# A nanobody against restriction endonuclease subunit S

A proline just past the end of a strand marks the middle of this site on the target, subunit S of a bacterial restriction endonuclease. The nanobody's framework rests against it, while CDR1 reaches across to a group of helices. Every structure and binding effect described here is calculated, and none is measured.

Target sequence: MLRLKDICQLTDGEKRNGKGICLDAKFLRGKSSETIIEKGRFVYAGDNIILVDGENSGEVFSIPQDGYMGSTFKQLWLSSVMWKPYILAFILFYKEALRNSKRGAAIPHLNKDLFYKLPIGIPPLSEQQRITCQINNLFQLIK

Starting nanobody: EVQLVESGGGLVQAGGSLRLSCVASGIFFYFFQQAWYRQPPGNERDWVATIRGDSTNYADSVKGRFTVSRDNAKNTLYLQMNSLEPEDTATYYCWDQFGNIWGQGTLVTVSS

A model of the two together, with the target as the first chain:
């Protein structure tokens, strides 16, 4: 049994100056047009970022193009010790389970210490793939 | 090994429409991202559109003209391209976050 801290890290991206697209939650959800800003924390196409503030904390995005991640995000580094889609599916399941819980108020921010302490199983690759498919099928049915 | 196969490219006059398809040999996962990118001749690969769950997002240069969609029963990603312009001429690529894999591309040529 591992903890999330053993297989992923929340980091701040590369501090940079220069023109770049603002990759905030509004833009990534298709709710705003492209905006150019002059500095910030730079991330690259294909990187993963996770929302750490607001009621949708825990939501993961893959960066579509290079640019500056919004201040409500952290960069999400994933270890190659496990199959990365399995790690992402686990994080999504955790986020959605918390949103659907009758015991919880809205989660206004991602608590890093609690997030890092979440237990994650380390099954063989074939099980990781099967579990990921099961999670996907579940969300298809209940959405 | 999962494969992605794009189709639907071709020659079209400016103002015309095309629908691109991308078929996966596995399944497209609902909560993972799939995207279309394009590479104009002699240029870098540019992002076009992303679908993630039920959300879609577009580069400003194609917003309002292109629509990305996904048919999970057929494991197919689509790009409906309307009001095509010569600047849309490129090889179009399908990308799937699940396997971090690319298709081989389909050429779209828009003549003036």
């Amino acid at each position: 049994m591992l903890r999330l801290k053993d297989i992923c890290q929340l980091t701040d991206g590369e501090k940079r100056n220069g023109k770049g697209i603002c990759l905030d939650a509004k833009f990534l959800r298709g709710k705003s047009s492209e905006t150019i800003i002059e500095k910030g924390r730079f991330v690259y196409a294909g990187d993963n970022i996770i929302l750490v503030d607001g009621e949708n904390s825990g939501e993961v995005f893959s960066i579509p193009q290079d640019g500056y991640m919004g201040s409500t995000f952290k960069q999400l580094w994933l270890s190659s010790v496990m199959w990365k889609p399995y790690i992402l599916a686990f994080i999504l399941f955790y986020k959605e389970a918390l949103r659907n819980s009758k015991r919880g108020a809205a989660i206004p921010h991602l608590n890093k210490d609690l997030f890092y302490k979440l237990p994650i199983g380390i099954p063989p690759l074939s099980e990781q793939q099967r579990i990921t498919c099961q999670i996907n099928n579940l969300f298809q049915l209940i959405k | 090994e999962v494969q992605l196969v794009e189709s639907g490219g071709g020659l079209v006059q400016a103002g015309g429409s095309l629908r691109l398809s991308c078929v996966a040999s596995g399944i497209f996962f609902y909560f993972f991202q799939q995207a279309w990118y394009r590479q104009p001749p002699g240029n870098e690969r540019d992002w076009v559109a992303t679908i993630r769950g039920d959300s879609t997002n577009y580069a400003d240069s194609v917003k309002g003209r292109f629509t990305v969609s996904r048919d999970n029963a057929k494991n197919t990603l689509y790009l409906q391209m309307n009001s095509l312009e010569p600047e849309d001429t490129a090889t179009y690529y399908c990308w799937d976050q699940f396997g971090n894999i690319w298709g081989q591309g389909t050429l779209v040529t828009v003549s003036s």

Numbering runs sequentially along each chain, without an antibody scheme. Target residues are labelled as such, and all others belong to the nanobody. Each mutant is built on and compared with the reference, the best design so far.

## The target strand and the CDR1 helices

In Q33N/R52Y/N57L, the outgoing Q33 hydrogen-bonds to the backbone of target S62, R52 forms a salt bridge with target E59, and N57 bonds to the backbone of target F27. Predicted binding is reduced. N33 keeps its bond and Y52 finds the backbone of target V60, but L57 only packs. Losing the salt bridge and the N57 bond may outweigh the gains.

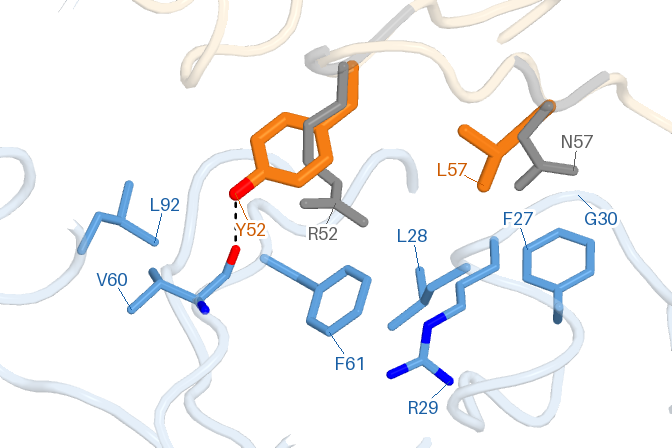
R52Y and N57L near target F27, L28, V60 and F61, with old side chains gray, new ones orange and target residues blue. The close-ups each come from a single predicted structure, whose polar contacts are dashed; the text goes by what most predictions agree on, which may be fewer bonds.

Y30R replaces a CDR1 ring that lies against target Q140 and K143. Predicted binding is essentially unchanged, and the reference stays. Arginine keeps the Q140 contact and the backbone hydrogen bond to target N136, so the ring seems dispensable.

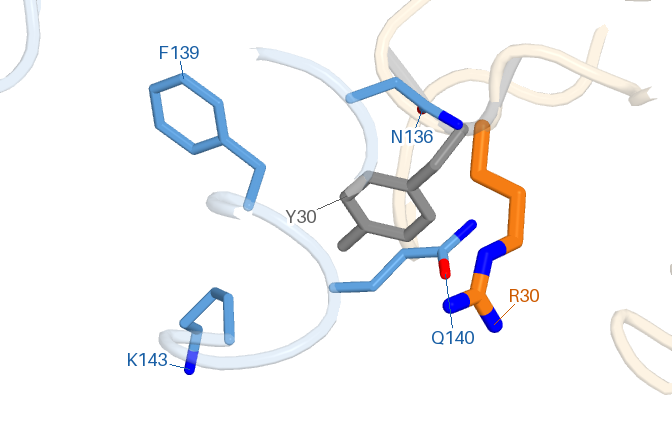
Y30R beside target N136, Q140 and K143.

I27N/F31V/A59E changes two residues that graze the target, along with F31, which sits among target A89, L92, I135 and N136. This mutant is less likely to bind, by the model. Valine reaches target F139 but loses A89 and I135, and E59 lands near target E34. Poorer hydrophobic filling and charge repulsion are both plausible causes.

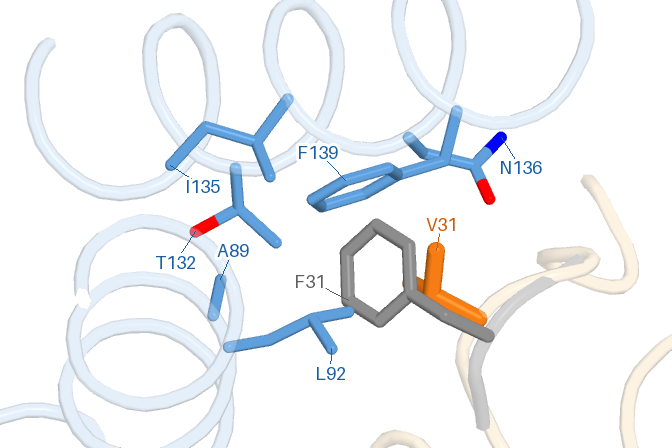
F31V among target A89, L92, I135, N136 and F139.

Q97P, in CDR3, removes a glutamine that hydrogen-bonds to target N48 and rests on target S62. The swap is predicted to improve binding and enters the reference. Proline itself hardly touches S62, but W95 now meets target G46, and F98 shifts from target W83 toward L88. Proline restricts the backbone, which probably holds the loop in a useful shape.

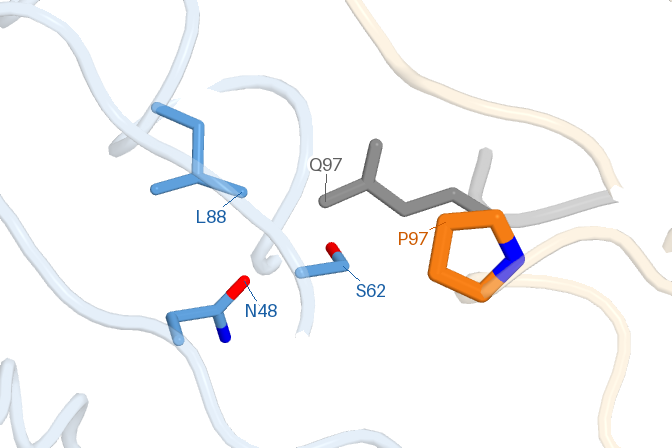
Q97P near target N48, S62 and L88.

F29H alters a ring spread across target W83, T132, C133 and N136. The model finds no real change in binding, and the swap is not kept. Histidine only brushes N136, and Y30 loses its backbone bond. The contacts do not explain why this costs so little.

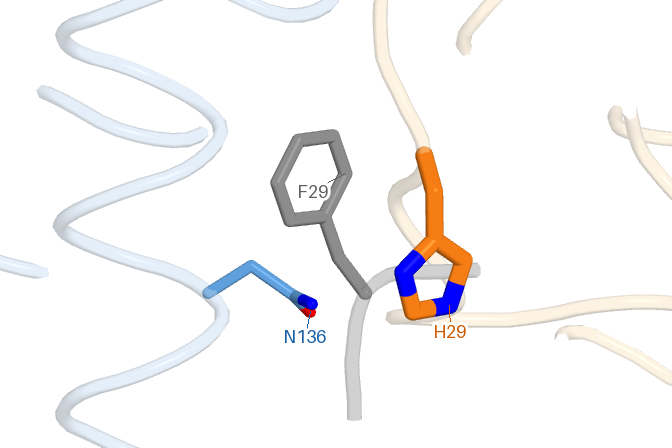
F29H by target N136, with the old binder laid onto the new pose.

F29Y/Q33T/P97Y changes the same ring and two neighbours of target S62, the hydrogen-bonded Q33 and the lightly touching P97. Together the swaps are predicted to impair binding. T33 loses the bond, and Y97 takes up target G46 as W95 leaves it. Added bulk may be a poor substitute for proline's rigidity.

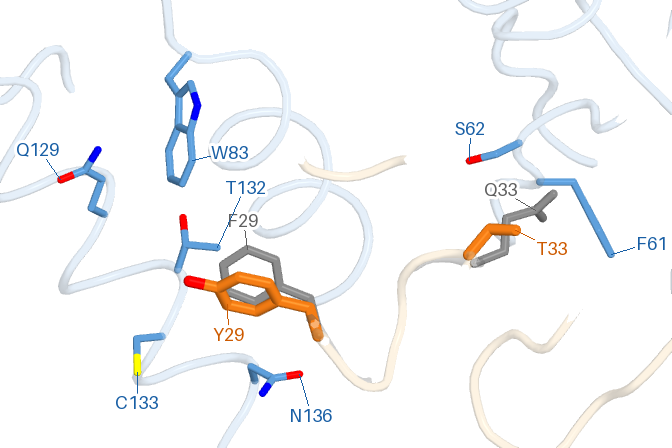
F29Y and Q33T with target S62, W83, T132 and N136.

## CDR3 and CDR2 along the strand

S55G/F98V/N100K replaces a serine that skims target R29, a ring against target K84, P85 and L88, and an asparagine with no lasting contact. Predicted binding is improved, and all three swaps carry forward. V98 retains P85 and L88 and adds target S62, K100 reaches target G46, and Q33 and T50 settle onto target P64, the central proline. The nanobody may be seated better, though no single swap can be credited.

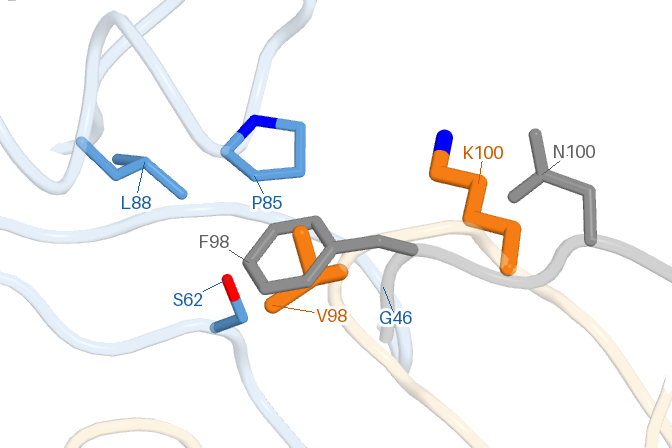
F98V and N100K near target G46, S62, P85 and L88, with the old binder laid onto the new pose.

T50V/W95I/P97G changes three residues that now surround target P64. W95 also bonds to its backbone, and P97 lies along target S62 and I63. The mutant is far less likely to bind, by the model. I95 loses touch, and V50 and G97 barely reach the target. Losing the indole's packing and hydrogen bond while loosening the loop probably unseats this patch.

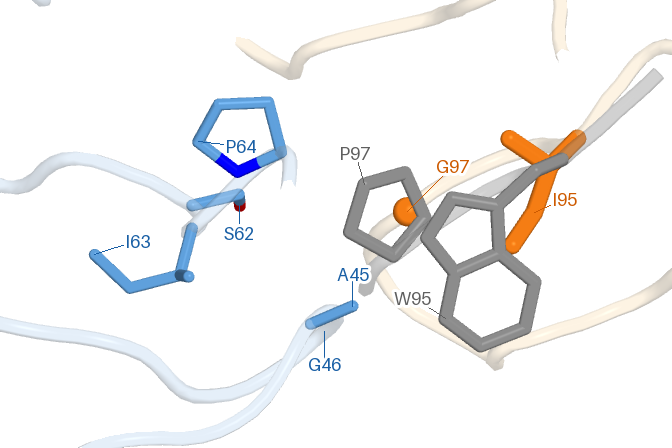
P97G and W95I opposite target A45, G46, S62, I63 and P64.

R52E/N57S/K100H replaces the partners of target E59, F27 and G46, respectively. Predicted binding is sharply reduced. H100 still meets G46, but S57 loses the backbone bond and E52 faces target E59 with the same charge. Turning attraction into repulsion is a likely contributor.

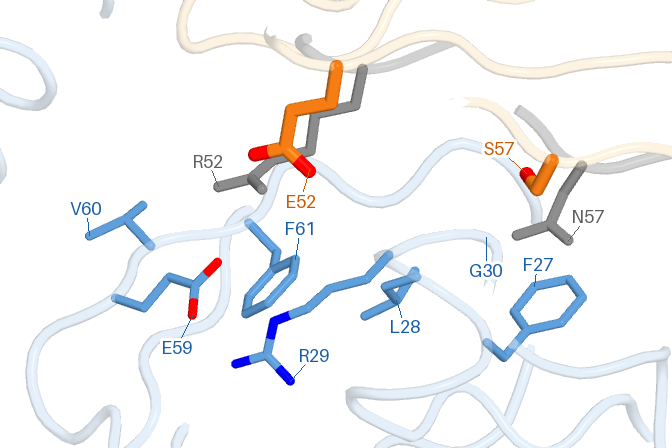
R52E and N57S near target F27, G30, E59 and F61.

G99Q adds a side chain where CDR3 has no stable contact. Predicted binding stays about level, so the reference keeps glycine. Glutamine touches target P85 and D54 pairs with target K143, but extra contacts evidently need not bring a gain.

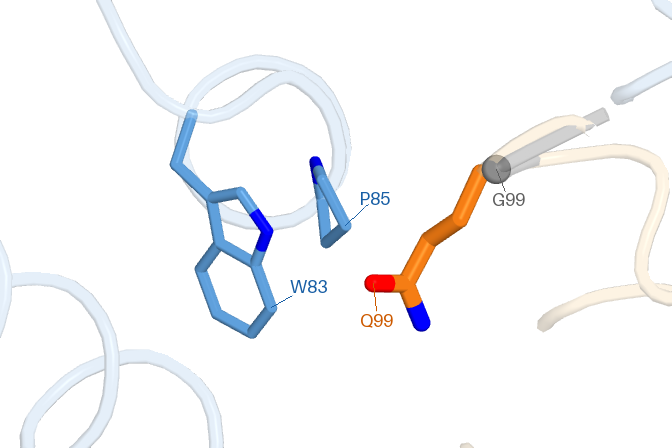
Q99, from G99Q, beside target W83 and P85.

R52N/G55L/N57T changes the arginine paired with target E59, the glycine skimming target R29 and the asparagine bonded to target F27. These swaps are predicted to impair binding severely. L55 packs against R29 and T57 bonds to the backbone of target L28, but N52 scarcely reaches the strand. Arginine's length and charge appear hard to replace.

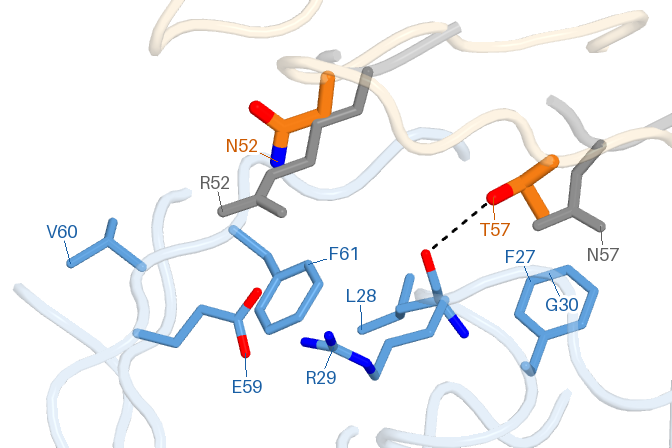
N57T and R52N among target F27, L28, E59, V60 and F61.

## The helical face and the surrounding loops

Y30W/F31Y/F32H alters three consecutive rings, which cover target Q140 and K143, the pocket around target L92, and target P85 and L88. The result is less likely to bind, by the model. W30 loses the backbone bond, Y31 keeps only target L92 and N136, and H32 leaves the helix. More polar rings at 31 and 32 probably suit this greasy surface poorly.

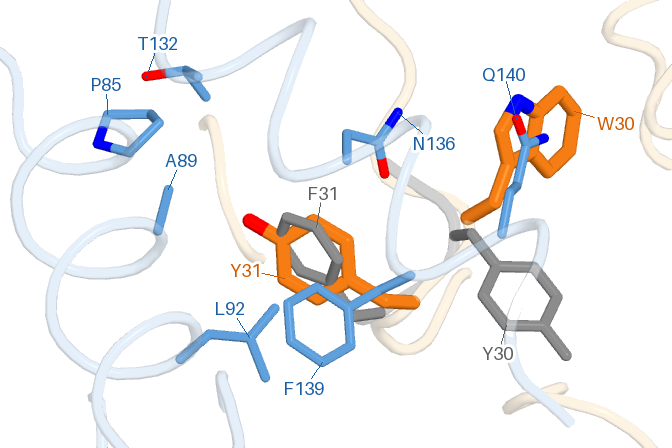
F31Y and Y30W against target A89, L92, N136, F139 and Q140.

F29M/G55S/N57Y replaces the ring on target W83, T132, C133 and N136, the glycine near target R29, and the asparagine bonded to target F27. Predicted binding falls steeply. M29 keeps T132 and N136, while Y57 trades the bond for packing on target R29 and G30. Since F29H is tolerated, suspicion falls more on CDR2.

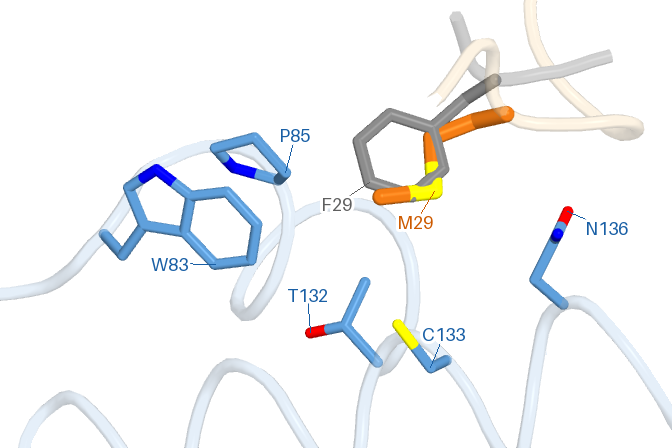
F29M facing target W83, T132, C133 and N136.

P97A changes only the proline lying along target S62, I63 and P64. It is predicted to impair binding greatly. Alanine just grazes S62, and W95 loses its bond to the P64 backbone. This isolates proline's contribution, probably a mix of close packing and support for its neighbours.

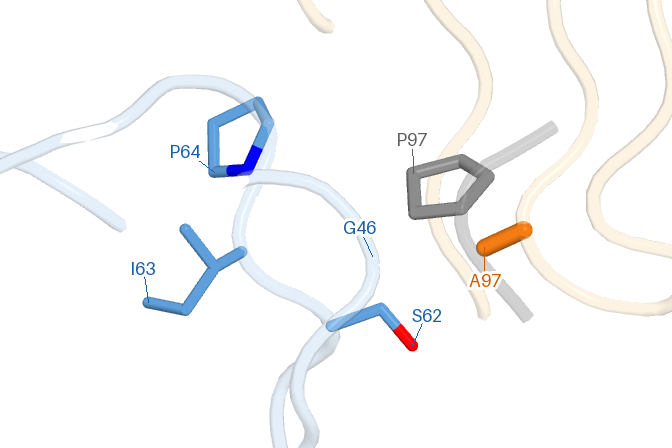
P97A alongside target S62, I63 and P64.

F31Y/W95I/K100Y replaces the ring in the helical pocket, the tryptophan on target A45 and P64, and the lysine on target G46. Predicted binding is reduced. Y31 loses target A89 and I135, I95 again makes no lasting contact, and Y100 only skims the surface. Both hydrophobic patches seem less well filled.

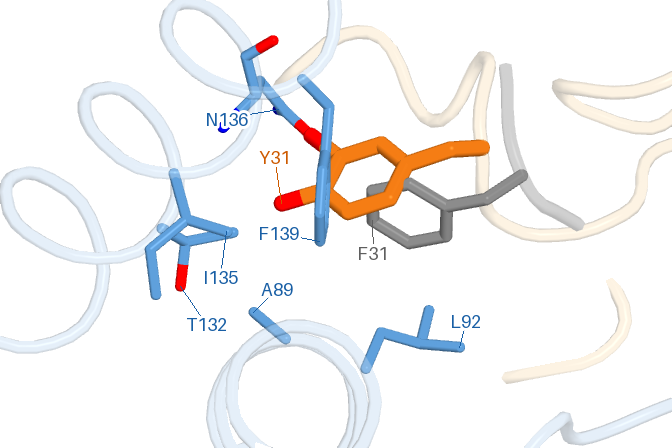
F31Y near target A89, L92, I135 and F139.

G55E/N57G/A59W changes light contacts with target R29 and E34 and, between them, the asparagine bonded to target F27. By the model, this mutant is much less likely to bind. W59 packs on target F27, S33 and E34, but the bond disappears, and Q33 and T50 leave target P64. The bulky ring may shift the pose.

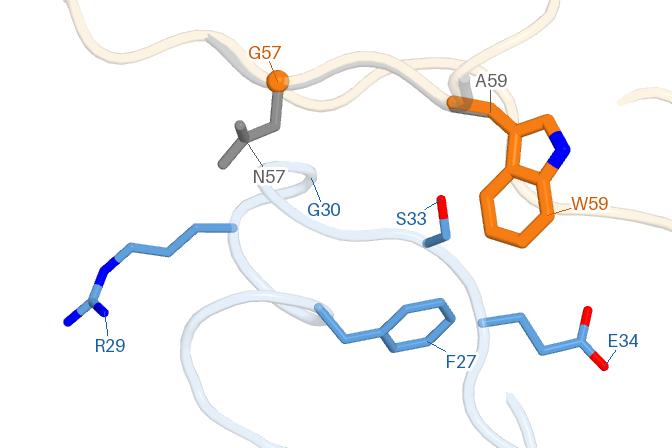
N57G and A59W near target F27, G30, S33 and E34, with the old binder laid onto the new pose.

F28I/Q33S/Y58A replaces two rings that barely reach target N136 and E34, plus a glutamine that now bonds to the backbone of target L28 and touches target F61 and P64. Predicted binding is improved, making this the reference. S33 keeps only P64, while D54 pairs with target K143 and D60 packs on target E34. Smaller side chains may ease the fit, but their separate effects are unknown.

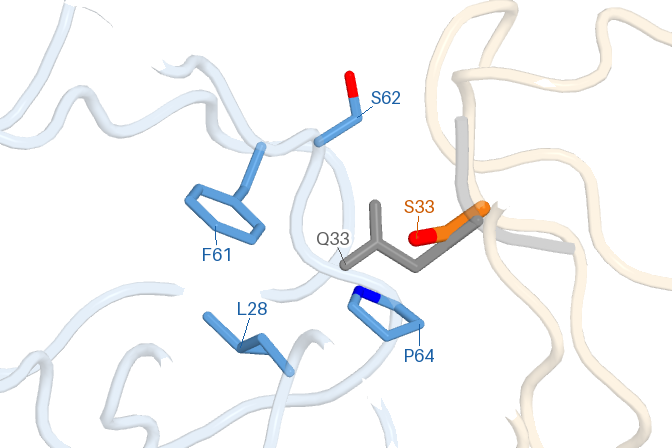
Q33S among target L28, F61, S62 and P64.

## The assembled interface

The best design carries F28I/Q33S/S55G/Y58A/Q97P/F98V/N100K. It is far more likely to bind than the starting nanobody, by the model, and its interface is predicted with confidence.

Final nanobody: EVQLVESGGGLVQAGGSLRLSCVASGIIFYFFSQAWYRQPPGNERDWVATIRGDGTNAADSVKGRFTVSRDNAKNTLYLQMNSLEPEDTATYYCWDPVGKIWGQGTLVTVSS

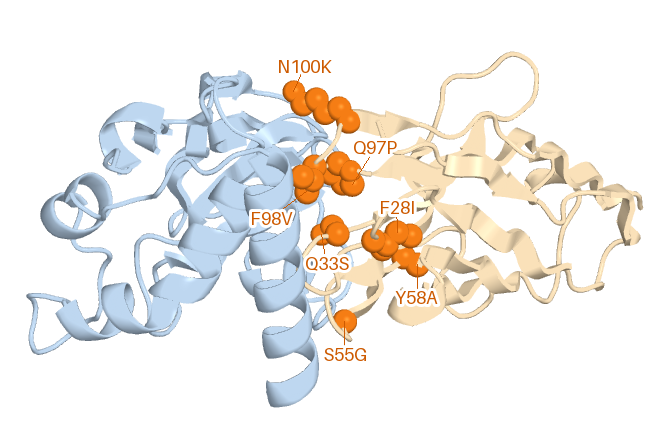
The final complex, with the target pale blue, the binder pale orange and side chains that differ from the start as orange spheres.

The predictions favor close packing around target P64. Proline at 97 has the clearest support, coming from single swaps. Beside it, W95 supplies a broad ring and a backbone hydrogen bond, with small residues at 33, 50 and 98 nearby.

Evidence from combined swaps also favors nonpolar rings at 31 and 32 for the target helices, a long positive side chain at 52 for target E59, and asparagine at 57 for the backbone of target F27. Positions 29, 30 and 99 each tolerate the one swap tested there alone. The changes to avoid, by the model, are replacing P97, shrinking W95, adding polarity at 31 or 32, and placing acidic residues opposite target E59 or adding more near target E34.